User: The target is an orphan protein from Photobacterium: MDKQQAIYQIMSFGPERDSAFSIYLNAEPSADNAPFIVTKPLLIKVLNKYLTHEIDDDDLEQWANLINFRDDIDGDAIEDWLYALGNQEMMGNNGNKKANIERMLALLNHQ
The starting design is an 81-residue minibinder: RRRRRRRYRRRMQKLLSGLGTGEPLITTTAVTSDADLKALLASIRRIREELERLLEEADDEDEEERVAERFGAEYARRRAA

In silico complex, binder last:
Amino acid sequence: MDKQQAIYQIMSFGPERDSAFSIYLNAEPSADNAPFIVTKPLLIKVLNKYLTHEIDDDDLEQWANLINFRDDIDGDAIEDWLYALGNQEMMGNNGNKKANIERMLALLNHQ
Amino acid sequence: RRRRRRRYRRRMQKLLSGLGTGEPLITTTAVTSDADLKALLASIRRIREELERLLEEADDEDEEERVAERFGAEYARRRAA
Repeated sequence: MDKQQAIYQIMSFGPERDSAFSIYLNAEPSADNAPFIVTKPLLIKVLNKYLTHEIDDDDLEQWANLINFRDDIDGDAIEDWLYALGNQEMMGNNGNKKANIERMLALLNHQ
Repeated sequence: RRRRRRRYRRRMQKLLSGLGTGEPLITTTAVTSDADLKALLASIRRIREELERLLEEADDEDEEERVAERFGAEYARRRAA
């Protein structure tokens, strides 16, 4: 698989995620490669995987960290959603992450 | 530049969490509806856009830090009034 396909497996928690890390980290830089864009549909997929326990809190934190620290992954389209995810107390509910993420999904799906 | 964008995101995260002020910049009783969450996201956007505007005027990273701290203190003061 190519670099963009590898990033998608990593960011979607796909079945080839482990082998995708090797490909992604060994890929040679290219000056003309566009960044991988993190979209709202991808955010929806990841939040659903969290709520169904396919991924856990550490996985979600790693996912957000990749967006924040990797120059070839672009999270601008969902930046403010990431701020809400990282600061659960802003949503009240005593930081009840499950309830807050369910609310986020409800709004994302109604847009 | 992408390093600049990373610095701006770090400053925004610090601001929202309340590390510089001792209390979160945005507080709510509970988000229980789409309208509540829309309002929260709009507030985050307004804060981000104002902060980014101020940070783009800073001459260096030390001034960026002072600007962010002053912005957080000023925002907290407005909320308290």
Where do they meet?

Advisor: The binder's first helix lays arginines along target Asn68, Phe69, Asp71 and Asp76. Its later turns, a loop and the second helix surround a hydrophobic patch formed by target Trp81, Tyr83, Met90, Met91 and Leu107, bordered by Glu79, Asp80 and Arg103. All structures and outcomes here are model predictions, untested by experiment.

User: Each step mutates the working design, the best binder so far. What does Gln13Asn/Lys38Glu do?

Advisor: Binder Gln13 rests on target Tyr83, and Lys38 on target Leu107. The variant outperforms the start in silico and becomes the working design. Both contacts persist, Asn13 adds a hydrogen bond to target Asn87, and binder Arg6 and Arg9 gain hydrogen bonds around target Asn68. The shorter amide may seat the helix better, though either mutation could be responsible.

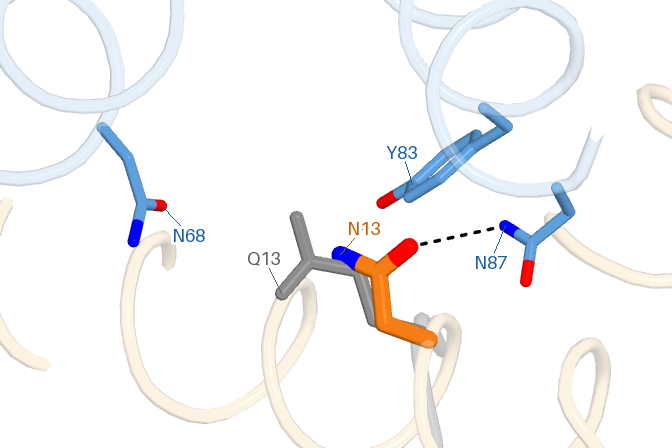
Gln13Asn near target Asn68, Tyr83 and Asn87, with the old side chain gray, the new one orange and target residues blue. Throughout, dashed lines are the polar contacts of just the one model drawn; some don't hold up in repeat predictions, and the text doesn't count them.

User: And Arg6Val/Leu16Phe/Val31Ala?

Advisor: Arg6 forms a salt bridge with target Asp71 and hydrogen bonds to the Asn68 and Phe69 backbone. Leu16 touches target Tyr83 and Met90, while Val31 pairs backbones with target Met91. This underperforms heavily in silico. Val6 only grazes the target, Phe16 loses Met90 and Ala31 has no lasting contact, so three anchors seem to loosen together.

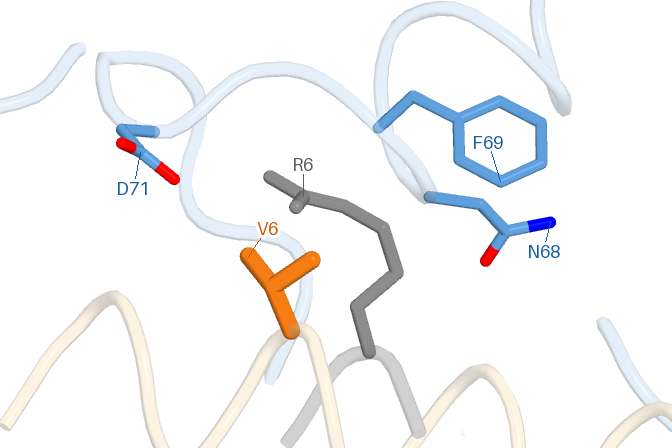
Arg6Val beside target Asn68, Phe69 and Asp71.

User: What about Arg5Tyr/Leu16Phe/Glu38Gly?

Advisor: Arg5 pairs with target Asp76, Leu16 meets target Tyr83 and Met90, and Glu38 meets target Leu107. The variant underperforms by far in silico, with no reliable placement. Tyrosine removes a charge and glycine tends to destabilize helices, and either could contribute.

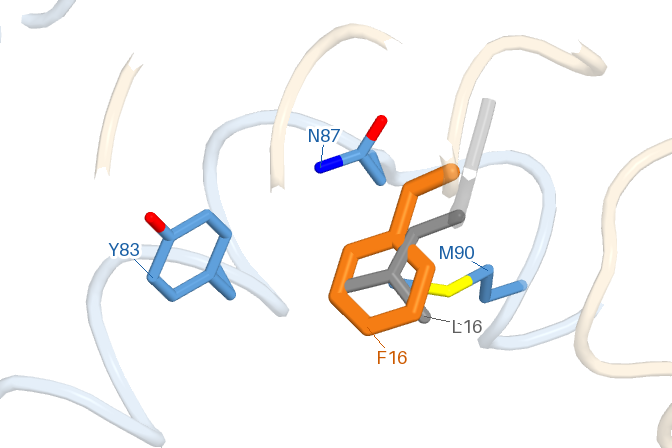
Leu16Phe beside target Tyr83, Asn87 and Met90.

User: How does Arg9Lys/Asn13Ala/Leu37Asn fare?

Advisor: Arg9 and Asn13 hydrogen-bond to target Asn68 and Asn87 respectively, and Leu37 nestles among target Trp81, Arg103, Met104 and Leu107. In silico it underperforms badly. Its pose is uncertain, but burying a polar amide in that largely hydrophobic pocket is probably costly.

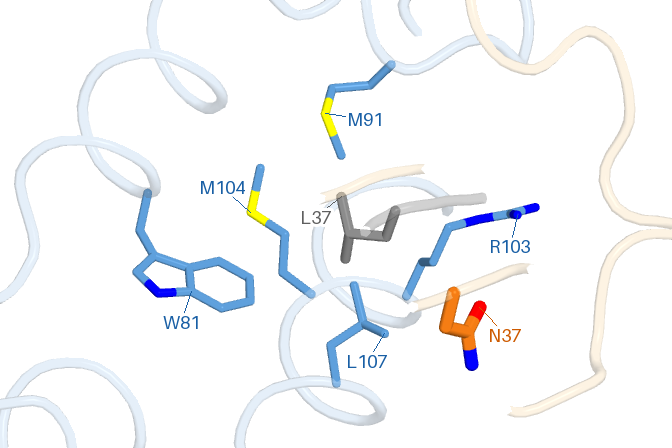
Leu37Asn among target Trp81, Met91, Arg103, Met104 and Leu107.

User: And Arg9Lys/Ser33Trp/Glu52Asn?

Advisor: Arg9 bonds to target Asn68, loop residue Ser33 brushes target Arg103, and Glu52 lies near the like-charged target Glu79. The combination greatly underperforms in silico, and no clear complex emerges. Lysine's fewer hydrogen-bond donors or tryptophan's bulk may outweigh any relief from repulsion.

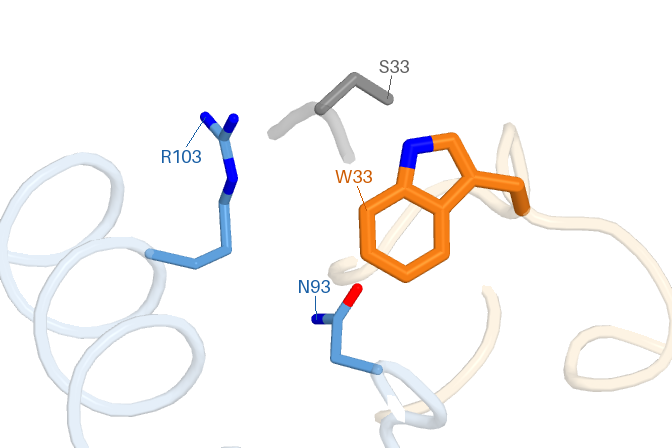
Ser33Trp, overlaid on the working design's pose, near target Asn93 and Arg103.

User: What happens with Arg5Lys/Pro24Ala?

Advisor: Arg5 makes a salt bridge to target Asp76, and Pro24 skims target Glu89. The pair underperforms sharply in silico, without a dependable pose. Since the charge is retained, arginine's shape or proline's stiffening of the loop may matter.

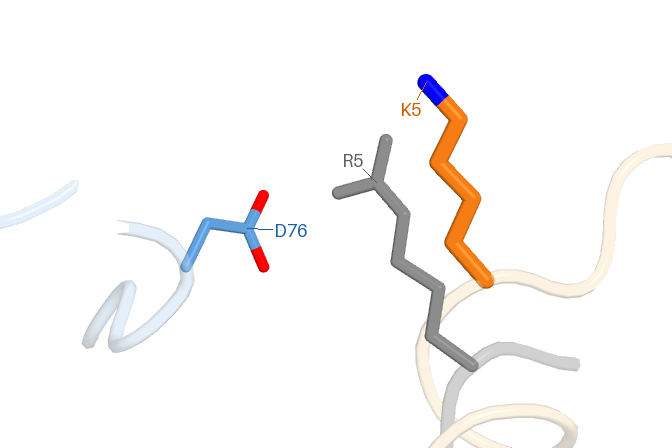
Arg5Lys beside target Asp76.

User: And Val31Phe/Glu38Ala/Leu40Ile?

Advisor: Val31 lies against target Met91 and Arg103, Glu38 against target Leu107, and Leu40 against target Met90 and Met91. This underperforms by a wide margin in silico. The new contacts are unresolved, though a large ring and altered branching could both disturb the fit around those methionines.

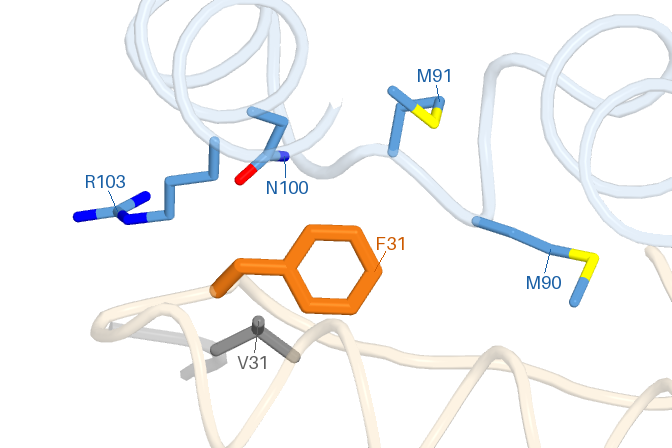
Val31Phe near target Met90, Met91, Asn100 and Arg103.

User: What does Asp34Ala/Ile44Leu do?

Advisor: On the second helix, Asp34 pairs with target Arg103 and hydrogen-bonds to His110, while Ile44 fits among target Asp80, Tyr83, Ala84 and Met90. In silico the variant underperforms severely and cannot be placed with confidence. Alanine cannot make those polar bonds, and leucine may fit the hollow less well.

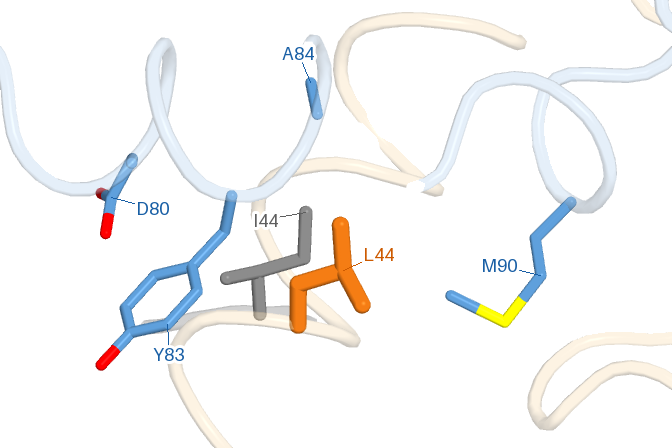
Ile44Leu among target Asp80, Tyr83, Ala84 and Met90.

User: How about Met12Ile/Pro24Arg/Ala30Ser?

Advisor: Met12 leans on target Tyr83. In the loop, Pro24 grazes target Glu89, and Ala30 target Met91, Gly92 and Asn93. The set strongly underperforms in silico, leaving no settled pose. Proline loss is again a suspect, as is isoleucine's branching close to the helix backbone.

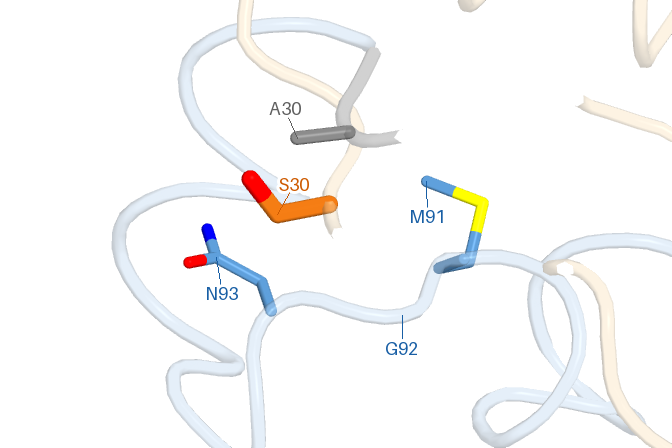
Ala30Ser near target Met91, Gly92 and Asn93.

User: And Arg9Glu/Leu16Ile/Glu38Asp?

Advisor: Arg9 bonds to target Asn68, Leu16 spans target Tyr83 and Met90, and Glu38 touches target Leu107. It underperforms heavily in silico, with no trustworthy arrangement. Reversing the charge at position 9 plausibly creates repulsion with the target's acidic surface.

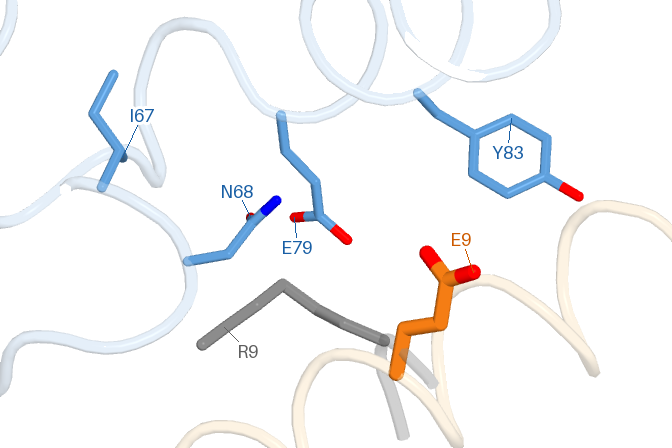
Arg9Glu near target Ile67, Asn68, Glu79 and Tyr83.

User: What about Arg6Glu/Leu16Ile?

Advisor: Arg6 engages target Asn68, Phe69 and Asp71, and Leu16 covers target Tyr83 and Met90. In silico, this underperforms by a long way. Glu6 only rests on Phe69, without the salt bridge or hydrogen bonds, whereas Ile16 keeps its partners and adds target Asn87. That points toward the charge reversal, without isolating it.

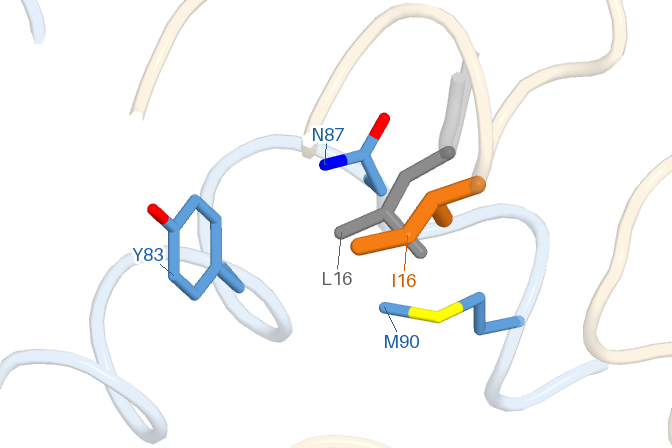
Leu16Ile beside target Tyr83, Asn87 and Met90.

User: And Leu37Phe/Leu41Gln?

Advisor: Both leucines press on target Trp81, with Leu37 filling the neighboring pocket and Leu41 also touching target Asp80. The variant underperforms badly in silico and finds no convincing pose. Extra bulk and polarity may each spoil the packing around the tryptophan.

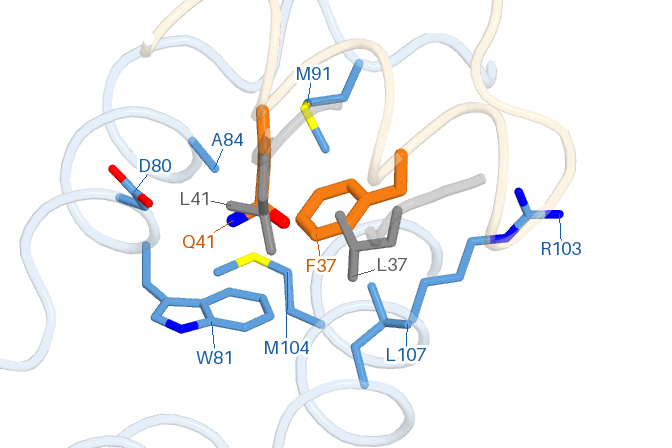
Leu37Phe/Leu41Gln among target Asp80, Trp81, Ala84, Met91, Arg103, Met104 and Leu107.

User: How does Arg2Ser/Asn13Val/Glu38Gln fare?

Advisor: Arg2 bonds to the backbone of target Asp71, Asn13 meets target Tyr83 and Asn87, and Glu38 touches target Leu107. It underperforms in silico. Ser2 hydrogen-bonds to Asp71 and Gln38 keeps Leu107, but Val13 retains only Tyr83, and binder Arg6 loses its bonds to the target backbone. A thinner hydrogen-bond network is the likely cost.

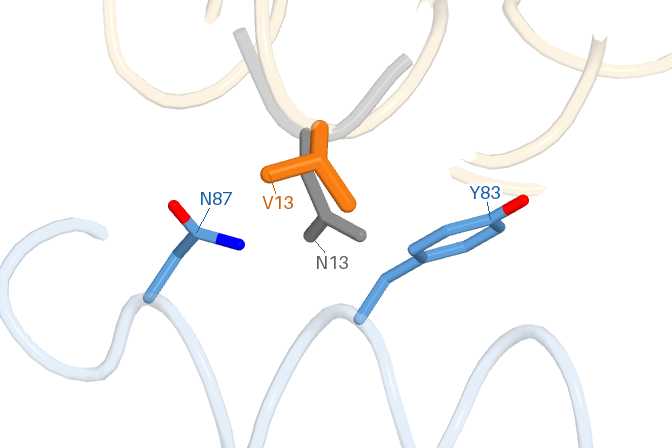
Asn13Val beside target Tyr83 and Asn87.

User: And Ile26Met/Leu40Phe/Arg45Gln?

Advisor: Ile26 and Leu40 both contact target Met90, while Arg45 scarcely reaches target Asp80. This greatly underperforms in silico, and its position on the target is unclear. Reshaping two side chains around one methionine may crowd it.

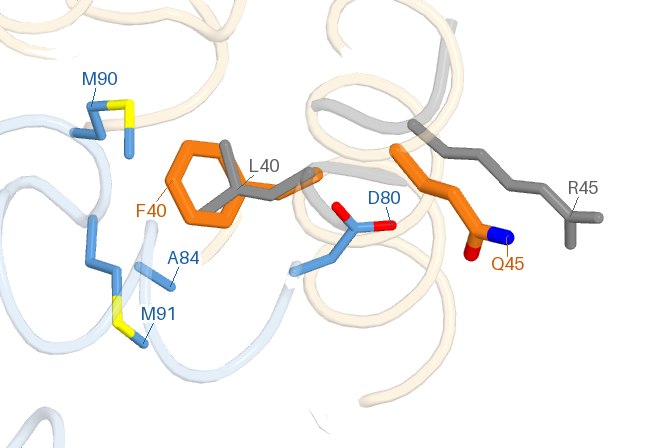
Leu40Phe/Arg45Gln, overlaid on the working design's pose, near target Asp80, Ala84, Met90 and Met91.

User: What does Met12Phe/Thr29Val do?

Advisor: Met12 sits on target Tyr83, and Thr29 brushes target Met91. The pair underperforms in silico. Phe12 keeps Tyr83, Val29 skims target Gly92 and Asn93, and binder Thr28 and Arg48 gain interactions. The contacts do not explain the decline.

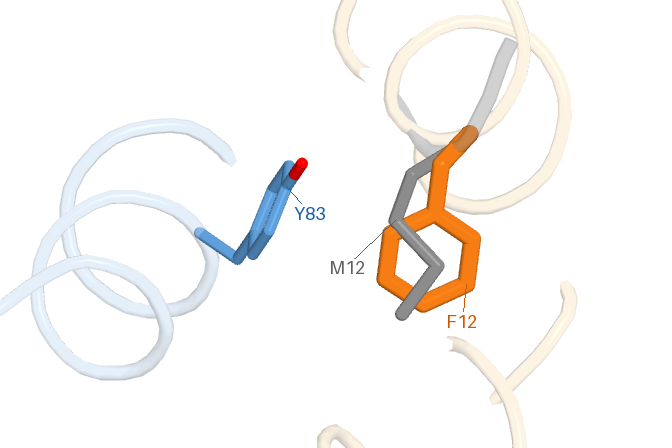
Met12Phe beside target Tyr83.

User: And Thr32Glu/Arg45Ala/Ala76Arg?

Advisor: Thr32's backbone bonds to target Arg103, Arg45 grazes target Asp80, and binder Ala76, on the third helix, has no stable target contact. The variant outperforms the working design in silico, so all three mutations carry forward. Contacts at these positions are unchanged, while binder Arg2 loses its hydrogen bond to target Asp71 and Leu40 loses target Met91. None of that explains the gain, though Glu32's charge might complement Arg103 at a distance.

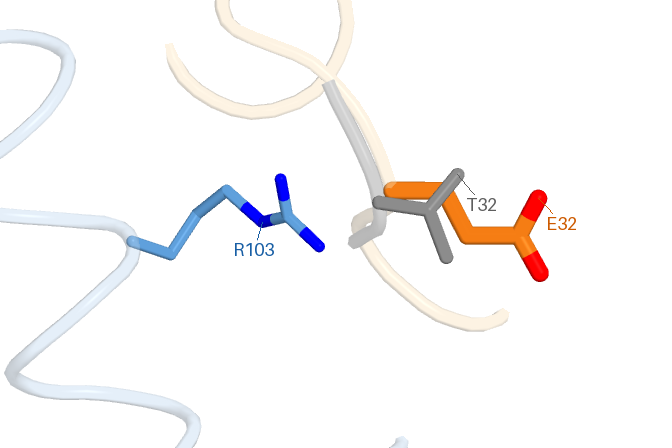
Thr32Glu beside target Arg103.

User: What about Arg6Val/Met12Phe?

Advisor: Arg6 holds target Asn68, Phe69 and Asp71, and Met12 touches target Tyr83. In silico this underperforms the new working design. Phe12 stays on Tyr83, but Val6 makes only glancing contact and binder Arg9 loses a hydrogen bond to Asn68. Valine probably lacks the reach and charge that suit this site.

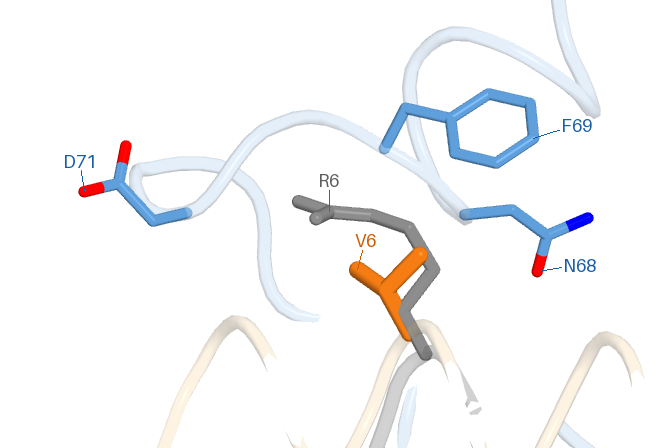
Arg6Val near target Asn68, Phe69 and Asp71.

User: And Leu16Val/Leu37Phe?

Advisor: Leu16 bridges target Tyr83 and Met90, and Leu37 occupies the pocket by target Trp81. The variant underperforms sharply in silico. Val16 loses Tyr83, while Phe37 keeps its partners and adds target Met91, and binder Asp34 slips off target Leu107. Valine may be too short, or the ring may displace its neighbors.

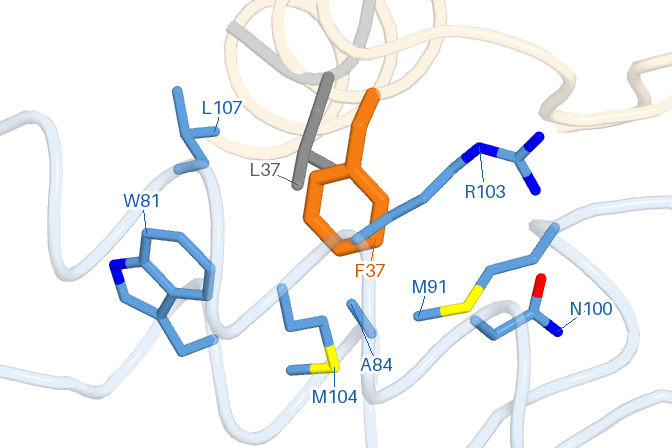
Leu37Phe among target Trp81, Ala84, Met91, Asn100, Arg103, Met104 and Leu107.

User: How does Glu38Gly/Arg48Leu fare?

Advisor: Glu38 rests on target Leu107, while Arg48 lies along target Glu79 and forms a salt bridge with Asp80. It underperforms by a wide margin in silico, with no reliable pose. Losing the charge pair and loosening the helix with glycine are both plausible causes.

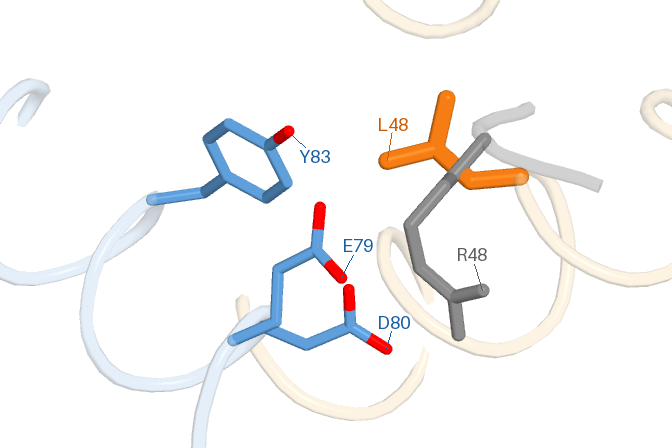
Arg48Leu, overlaid on the working design's pose, near target Glu79, Asp80 and Tyr83.

User: Which design is best overall?

Advisor: The one carrying Gln13Asn/Thr32Glu/Lys38Glu/Arg45Ala/Ala76Arg, which outperforms the start in silico and has a confidently predicted interface: RRRRRRRYRRRMNKLLSGLGTGEPLITTTAVESDADLEALLASIARIREELERLLEEADDEDEEERVAERFGAEYRRRRAA

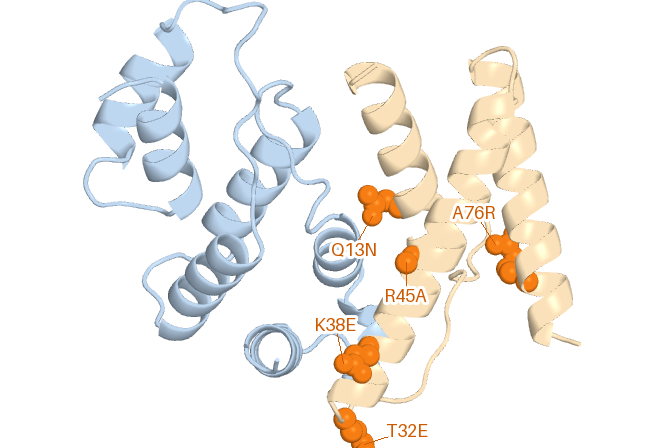
The final complex, with the target pale blue, the binder pale orange and side chains that differ from the start as orange spheres.

User: What does this target want from a binder?

Advisor: The predictions favor a closely fitted aliphatic core: binder Leu16, Ile26, Leu40 and Ile44 around target Met90, Leu37 and Leu41 against target Trp81, and Val31 pairing backbones with target Met91. Beside target Tyr83, they favor a flexible Met12 and a small amide at position 13 that can bond to target Asn87.

Around that core, they favor complementary charge. Binder arginines at 5, 6 and 48 face the target's acids, Arg9 hydrogen-bonds to target Asn68, and acidic residues at 32, 34 and 38 lie toward the target helix bearing Arg103 and His110.

Because mutations always come in groups, single-position lessons remain inferences. Still, the predictions disfavor acids in place of the first helix's arginines, aromatic or polar replacements in the core, altered branching at 16, 40 or 44, glycine in the second helix and loss of the loop's Pro24.